# Fitting an antibody Fv to a plasmid stabilization protein

A phenylalanine sits in a loop of our target, just ahead of a strand, and it makes a good landmark for the site we will be looking at. The target is a plasmid stabilization system protein from *Adhaeretor mobilis*, possibly just one domain of it. Every structure and outcome here came from computation, and none was measured.

The target: MNWYLARDDEVSKRFAYAVDDAMNRILDNPDRFPLVCGNFRGCRITKFPYQIIYRFGKDFLRIQAVAHLSRRLGYWKKRR

The starting Fv: VH: EVQLQQSGPELVKPGASVKVSCKASGYNITDSVMYWVKQNHGESLEWIAYINAKRRILFYNQKFQGKATVTLDKSSSTAFMHLNSLTSEDSAVYYCARYDKGFDFWGQGTLVTVSA VL: QAVVTQESALTTSPGETVTLTCRSSTGAVTGALDVNWVQEKPDHLFSGLIGVENKRLPGVPARFSGSLTGDKAVLTITGAQTEDEAIYFCALRFPFGAVFGGGTKLTVL

Computed backbone of the complex, before any changes:
């Protein structure tokens, strides 16, 4: 939960908008973005060092993680 | 008027599964966001899942990935949450809550008790 | 990981004005998409009070108001009534989730 900078409301709002934009791009064409691990795809959030890790099921786009680009691939596959 | 009616209490053994229902009336369940929320002993609240049926987005709290599975039946205006492989740590009251410019309507809660 | 902190308990009297606060460990609460306030009455009766832009939700009495002061969110009850005895939660919403405070138990004597 550290994808926004503390005490900067404008950056937090830009991040939220960028996340929403990324979600719309995924929903427009779920197969557009590259596979990053197994059946999971990654869509980079524009101008932020994060990507949305997702897979598209029968009825819903399931968000697996919003991952920092420096994190090891697949860390979000582990059951916690 | 908007109402969220949940299924009744569950008393189960460790390792079992439960399916909690949440029937929405007074609105179209696909027009609002729904959260599932766990109330732990000591009265703390934890979000479990976020469902936006209109945008077809489903997101789980990482803490509950693999534990909780949420589904929606649009024809019956009912949401379901399935909890698997229950342990005593899953004993809690579980809520569905509508989010529409705020957490405006809540189900009455479903008590799940996991006892050996 | 954000931790949302509220007073554990407060006591007031009928007719008094009381303020409840809500703070985030990650900085100002304005870093969230919105701040919400929810009331829990016995037993497990939840209802919403304050939503986006600190607006009262429909049907909520006018004595309840939400505001932002410095880095924190504030719920003010102006002229508390005995039926306001309850537990009050704040919730900070983020793009993919929500973090609830621990709740403030308000006693009205």
């Amino acid at each position: 939960m550290n994808w926004y900078l503390a005490r900067d409301d404008e950056v937090s709002k830009r991040f939220a908008y960028a996340v929403d934009d990324a979600m719309n791009r995924i929903l427009d064409n779920p197969d557009r973005f590259p596979l990053v691990c197994g059946n999971f795809r990654g869509c980079r959030i524009t101008k932020f060092p994060y990507q949305i890790i997702y897979r598209f099921g029968k009825d819903f786009l399931r968000i697996q993680a919003v991952a920092h680009l420096s994190r090891r691939l697949g860390y979000w596959k582990k059951r916690r | 008027e908007v109402q969220l009616q949940q299924s009744g209490p569950e008393l189960v053994k460790p390792g079992a599964s439960v399916k909690v229902s949440c029937k929405a009336s007074g609105y179209n369940i696909t027009d609002s966001v729904m959260y599932w929320v766990k109330q732990n002993h000591g009265e703390s609240l934890e979000w479990i899942a976020y469902i936006n049926a209109k945008r077809r987005i489903l997101f789980y709290n990482q803490k509950f990935q693999g534990k909780a599975t949420v589904t929606l039946d649009k024809s019956s205006s009912t949401a379901f949450m399935h909890l698997n492989s229950l342990t005593s740590e899953d004993s809690a009251v579980y809520y569905c809550a509508r989010y529409d410019k705020g957490f405006d309507f809540w189900g009455q809660g479903t008590l799940v008790t996991v006892s050996a | 990981q954000a931790v949302v902190t509220q007073e554990s308990a407060l006591t007031t009297s009928p007719g008094e004005t009381v303020t409840l606060t809500c703070r985030s460990s990650t900085g100002a609460v304005t870093g969230a998409l919105d701040v919400n306030w929810v009331q829990e009455k016995p037993d497990h009766l939840f209802s919403g009070l304050i939503g986006v832009e600190n607006k009262r939700l429909p049907g909520v009495p006018a004595r309840f108001s939400g505001s932002l002061t410095g880095d924190k969110a504030v719920l003010t009850i102006t002229g508390a009534q005995t039926e306001d005895e309850a537990i009050y939660f704040c919730a900070l919403r983020f793009p993919f989730g929500a973090v609830f405070g621990g709740g403030t138990k308000l006693t009205v004597l």

Numbering runs sequentially along each chain. Binder residues carry VH or VL, and unprefixed residues belong to the target.

Our landmark is F60. In the starting model, CDR-H2 lay against it and paired backbones with the strand at L61 and I63, while the VL loops met the helical surface around D9, A16 and V19. Each trial was built on, and compared with, the best design so far, which I'll call the reference.

## VH R55I

We began in CDR-H2, where VH R55 formed a salt bridge with D20 and a hydrogen bond with N24. The VH R55I replacement compromised predicted affinity. The variant could not be placed confidently, perhaps because isoleucine has neither the charge nor the hydrogen-bond donors for those partners.

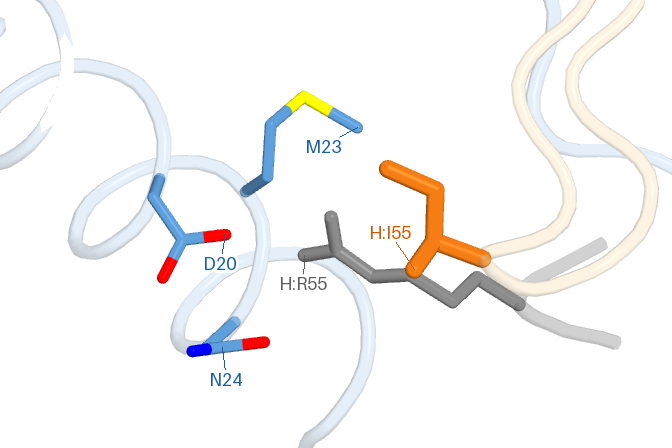
VH R55I near D20, M23 and N24, with the old side chain gray, the new one orange and target residues blue. These views use one predicted model apiece and draw its polar contacts as dashes; the text counts only contacts that most of the models share.

## VL T30Y

Over in CDR-L1, VL T30 rested against D9. For modelled binding, VL T30Y was neutral. The pose shifted and the tyrosine found no lasting partner, so the D9 contact seemed dispensable.

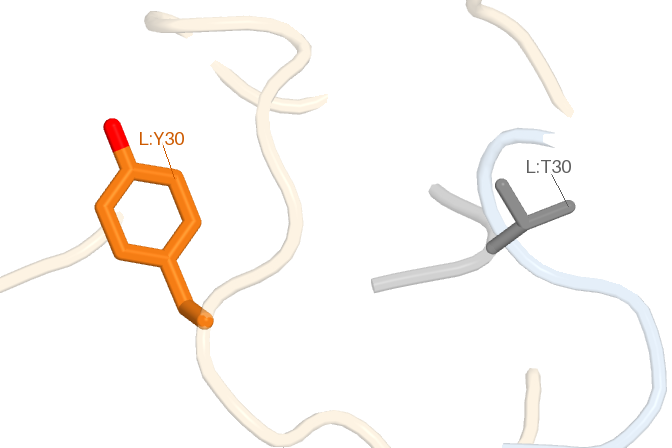
VL T30Y, with the old binder laid onto the new pose and no target residue close enough to draw.

## VH R56L and VH I57F

VH R56 hydrogen-bonded to the backbone of D59 and paired its own backbone with L61. VH I57 lay against M23 and L27. Together, VH R56L and VH I57F were predicted to make a tighter binder, which became the reference.

VH L56 gave up the D59 bond but kept the pairing and settled against F60. VH F57 added L61 to the old contacts, and VH L58 now reached R62. Fuller hydrophobic packing probably helped, though we cannot divide the credit between the replacements.

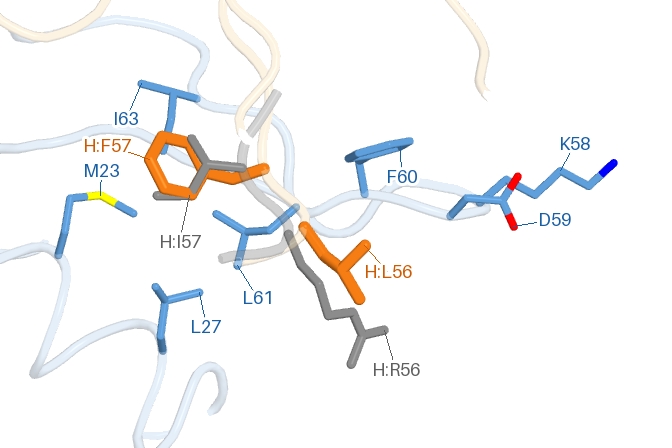
VH R56L and VH I57F among M23, L27, F60, L61 and neighbouring target residues.

## VH F59E

VH F59 packed against I63. The predicted verdict on VH F59E was an impaired binder. Glutamate only grazed R62 and I63, and the pose moved. VH R55 traded D20 for D28, while VH L56 lost F60 and VH L58 lost R62. A charge was probably a poor substitute for nonpolar cover on I63.

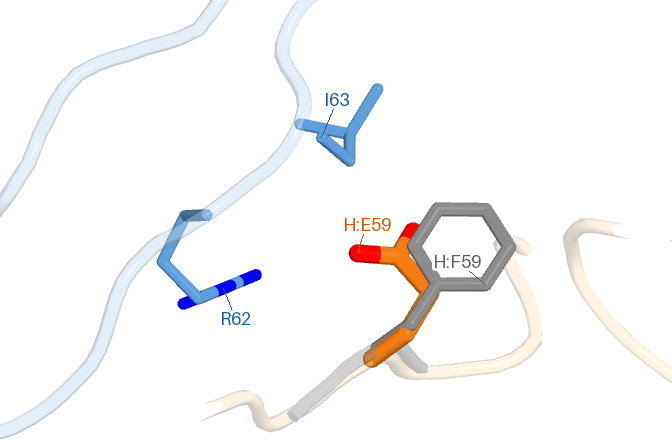
VH F59E near R62 and I63, with the old binder laid onto the new pose.

## VH L58F

Now consider VH L58, which touched F60 and R62 and made backbone hydrogen bonds with L61 and I63. Against the reference, VH L58F was computed to be far weaker. No reliable pose emerged. The ring may have been too bulky to let the backbones pair.

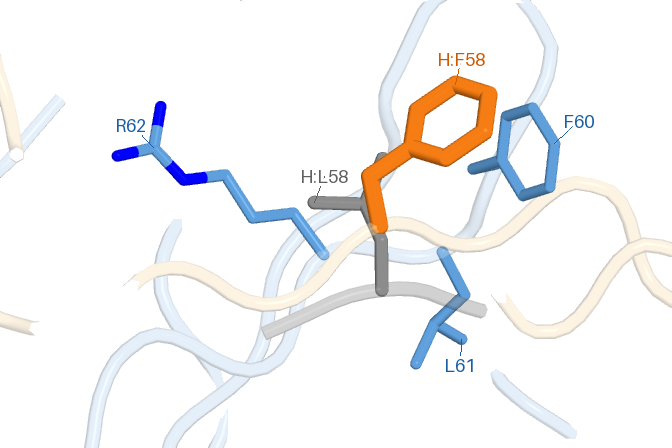
VH L58F laid onto the earlier design's pose, beside F60, L61 and R62.

## VH R55S

In this reference, VH R55 engaged D20 and N24 and also leaned on L27. VH R55S sharply reduced predicted affinity, and again the placement was uncertain. Serine is polar but short and uncharged. Taken with the isoleucine result, this suggested a need for arginine's reach and charge.

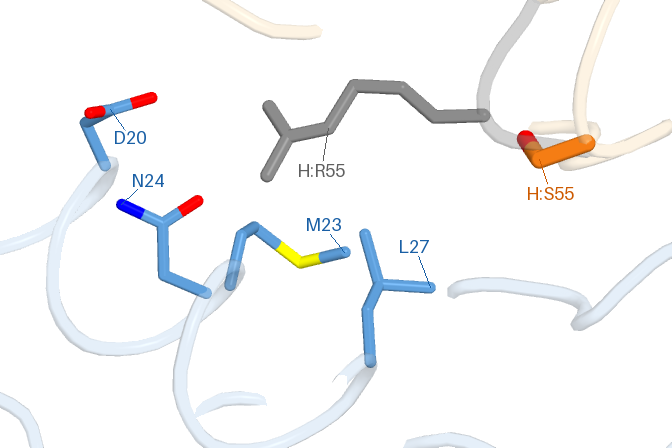
VH R55S laid onto the earlier design's pose, near D20, M23, N24 and L27.

## VH F57W and VL G31E

VH F57 sat against M23, L27 and L61, while VL G31 just brushed L5 and S12. For modelled binding, VH F57W with VL G31E was strongly detrimental, leaving no trustworthy pose. Tryptophan might have crowded its site, or glutamate might have been repelled by the acidic stretch around D9. This trial could not separate the two.

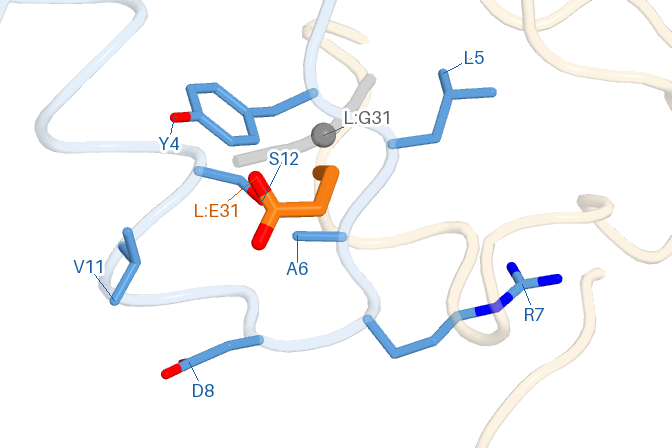
VL G31E laid onto the earlier design's pose, near L5, D8, S12 and neighbouring target residues.

## VL G31P

Next came VL G31 alone, with its faint contacts to L5 and S12. VL G31P was expected to leave the binder neither tighter nor looser. Proline touched D9, and VL A32 gained a backbone hydrogen bond to D9 and packing against S12 and K13. Notice that the added contacts brought no clear gain.

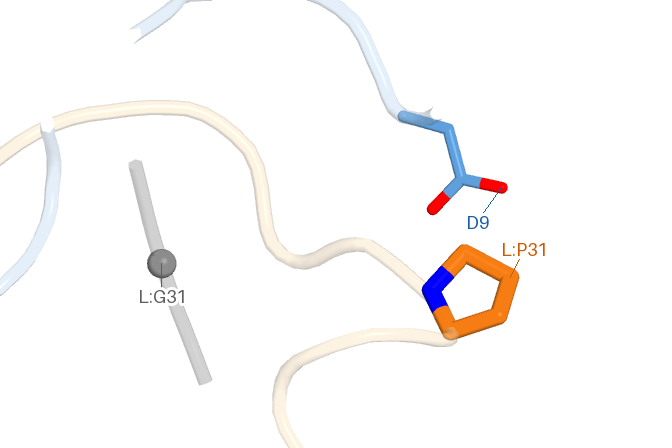
VL G31P beside D9, with the old binder laid onto the new pose.

## VL T30I

By now VL T30 had no consistent contact with the target. For VL T30I, the predicted verdict was a poorer binder. Isoleucine found no steady partner either, so the contacts do not explain the loss.

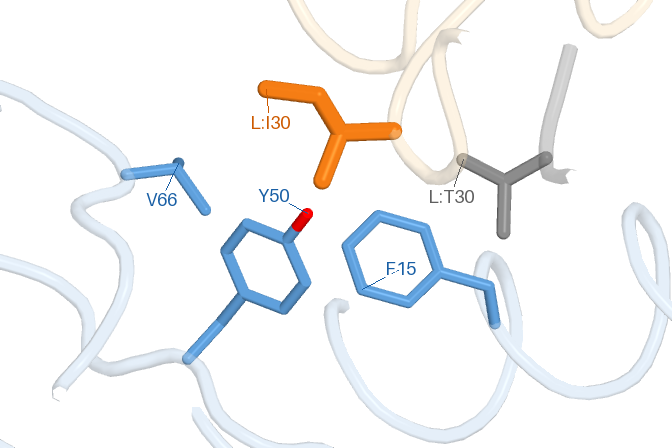
VL T30I with F15, Y50 and V66 drawn, and the old binder laid onto the new pose.

## VH F57L

Back in CDR-H2, VH F57 covered M23, L27 and L61. Compared with the reference, VH F57L was predicted to be much weaker, and its pose could not be pinned down. Isoleucine had given a defined interface in the starting design, so shape probably mattered here as well as hydrophobicity.

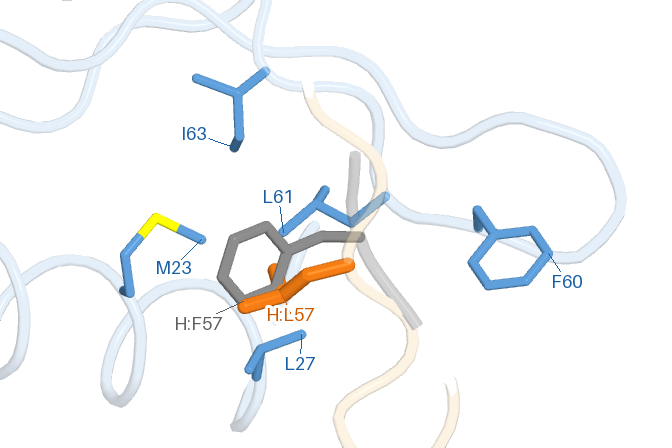
VH F57L near M23, L27, F60, L61 and I63.

## VH L58K and VL T26P

VH L58 paired with the strand and lay against F60 and R62, whereas VL T26 scarcely reached R7. Combining VH L58K with VL T26P severely compromised computed affinity. No dependable pose remained. Lysine would put a positive charge beside R62, a plausible liability, but the proline could also have disturbed CDR-L1.

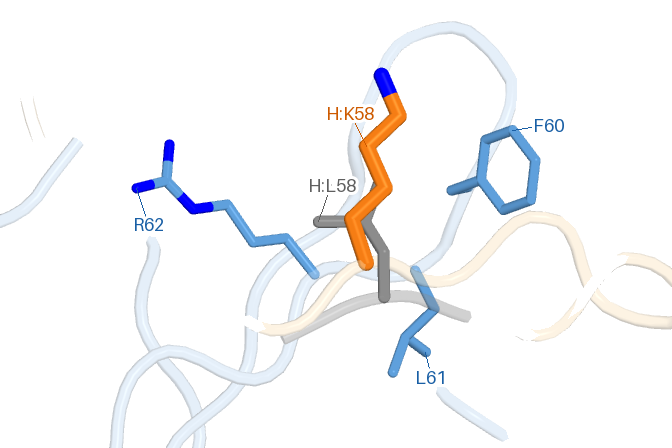
VH L58K laid onto the earlier design's pose, beside F60, L61 and R62.

## VL F96W

In CDR-L3, VL F96 touched V19, M23, I63 and V66. For predicted binding, VL F96W was greatly beneficial, and the variant became the reference.

The pose shifted, with tryptophan against F15 and V19. VH F59 took over M23 from VH F57, VH R55 switched from D20 to D28, and VL L33 met Y17. The broader ring may have suited this hydrophobic face, though the rearrangement makes a single cause hard to assign.

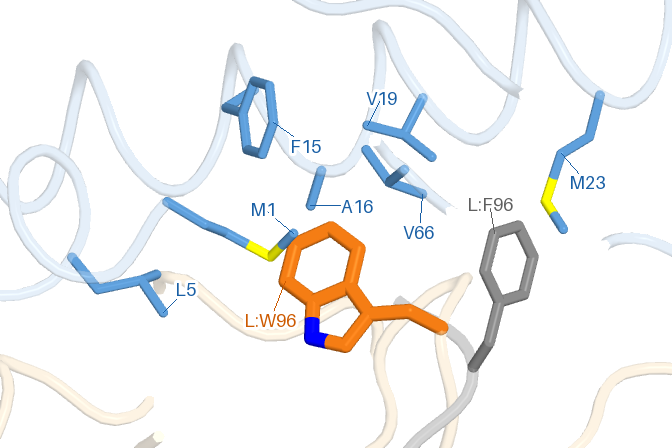
VL F96W among F15, A16, V19, M23, V66 and other nearby target residues.

## VL P95M

Next door, VL P95 lay against A16, V19, D20 and M23. VL P95M was modelled as a tighter binder and was carried forward as the reference.

Methionine packed against F15, A16 and V19 as the pose moved again. VH R55 returned to D20, VH F57 regained M23 but left I63, and the backbone of VL A32 bonded to D9. A long, flexible, nonpolar side chain probably fitted the helix better than proline's ring.

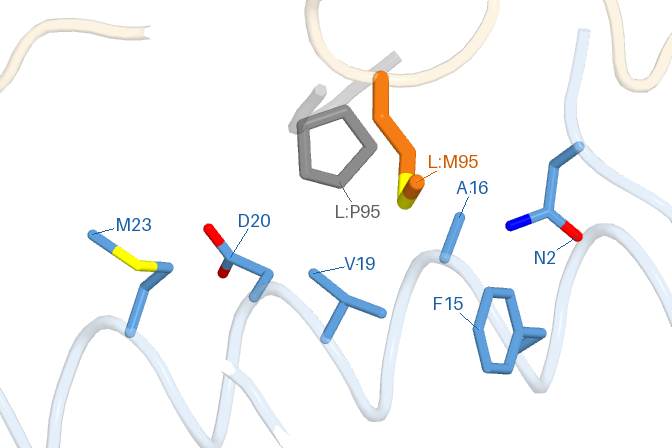
VL P95M near F15, A16, V19, D20 and M23.

## VH F57I and VL M95P

VH F57 now touched M23 and L61, and VL M95 touched F15, A16 and V19. VH F57I and VL M95P restored the starting residues, and the predicted verdict was a badly impaired binder.

In the shifted pose, isoleucine reached M23 and L27 but missed L61. Proline missed F15, and VL A32 lost its bond to D9. Undoing the methionine's gain presumably explained part of the drop, and its size hinted that VH F57 mattered too.

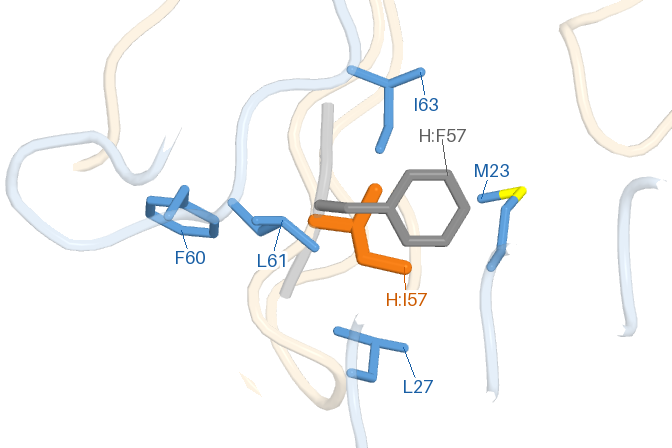
VH F57I near M23, L27, F60, L61 and I63.

## VH F59I

VH F59 still rested on I63. Against the reference, VH F59I was computed to be equivalent. Isoleucine kept that contact, while VH F57 also reached I63 and VH Q62 lost its packing against R79. Recalling the glutamate, we can infer that this position needed a nonpolar side chain, though not necessarily a ring.

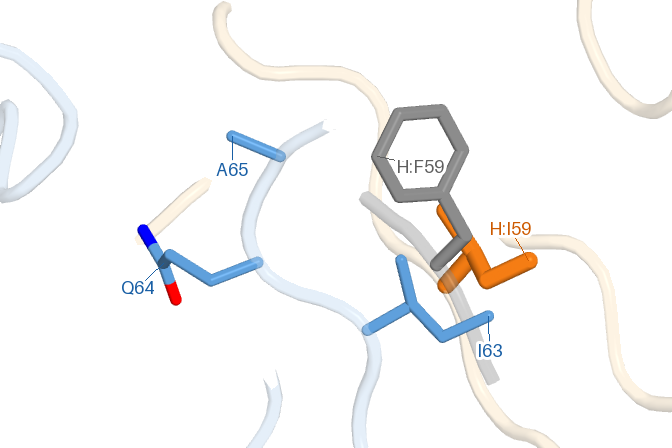
VH F59I beside I63, Q64 and A65.

## The resulting design

The best design overall carried VH R56L, VH I57F, VL P95M and VL F96W. It had a confidently modelled interface and was predicted to bind far better than the start.

Its sequence: VH: EVQLQQSGPELVKPGASVKVSCKASGYNITDSVMYWVKQNHGESLEWIAYINAKRLFLFYNQKFQGKATVTLDKSSSTAFMHLNSLTSEDSAVYYCARYDKGFDFWGQGTLVTVSA VL: QAVVTQESALTTSPGETVTLTCRSSTGAVTGALDVNWVQEKPDHLFSGLIGVENKRLPGVPARFSGSLTGDKAVLTITGAQTEDEAIYFCALRFMWGAVFGGGTKLTVL

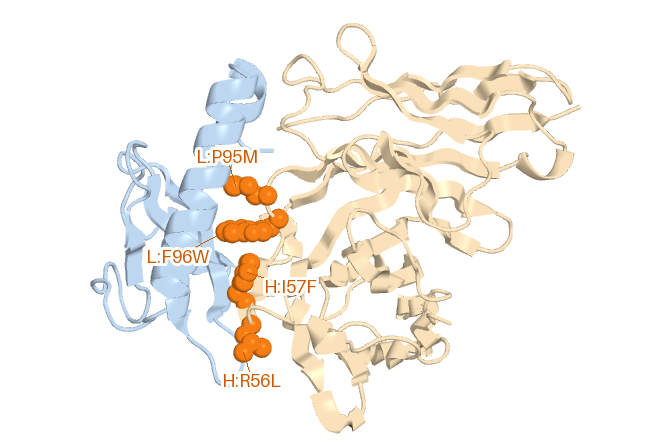
The whole final complex, with the target pale blue, the binder pale orange and side chains that differ from the start as orange spheres.

## What this target wants

So what should you take away? The predictions favored a CDR-H2 that paired with the strand at L61 and I63 and packed around F60. That meant leucine at VH 58, with leucine at VH 56 and phenylalanine at VH 57, which arrived together. VH 59 accepted phenylalanine or isoleucine over I63, and VH 55 called for arginine facing D20 and N24.

In CDR-L3, the models favored large hydrophobic side chains: methionine at VL 95 against F15, A16 and V19, and tryptophan at VL 96, which ended up against V19, M23, I63 and V66. The CDR-L1 replacements offered no predicted gain.

The predictions argued against isoleucine or serine at VH 55, leucine at VH 57, phenylalanine at VH 58, glutamate at VH 59 and isoleucine at VL 30. Tryptophan at VH 57, lysine at VH 58, glutamate at VL 31 and proline at VL 26 remain suspect, since each was tried only alongside another replacement.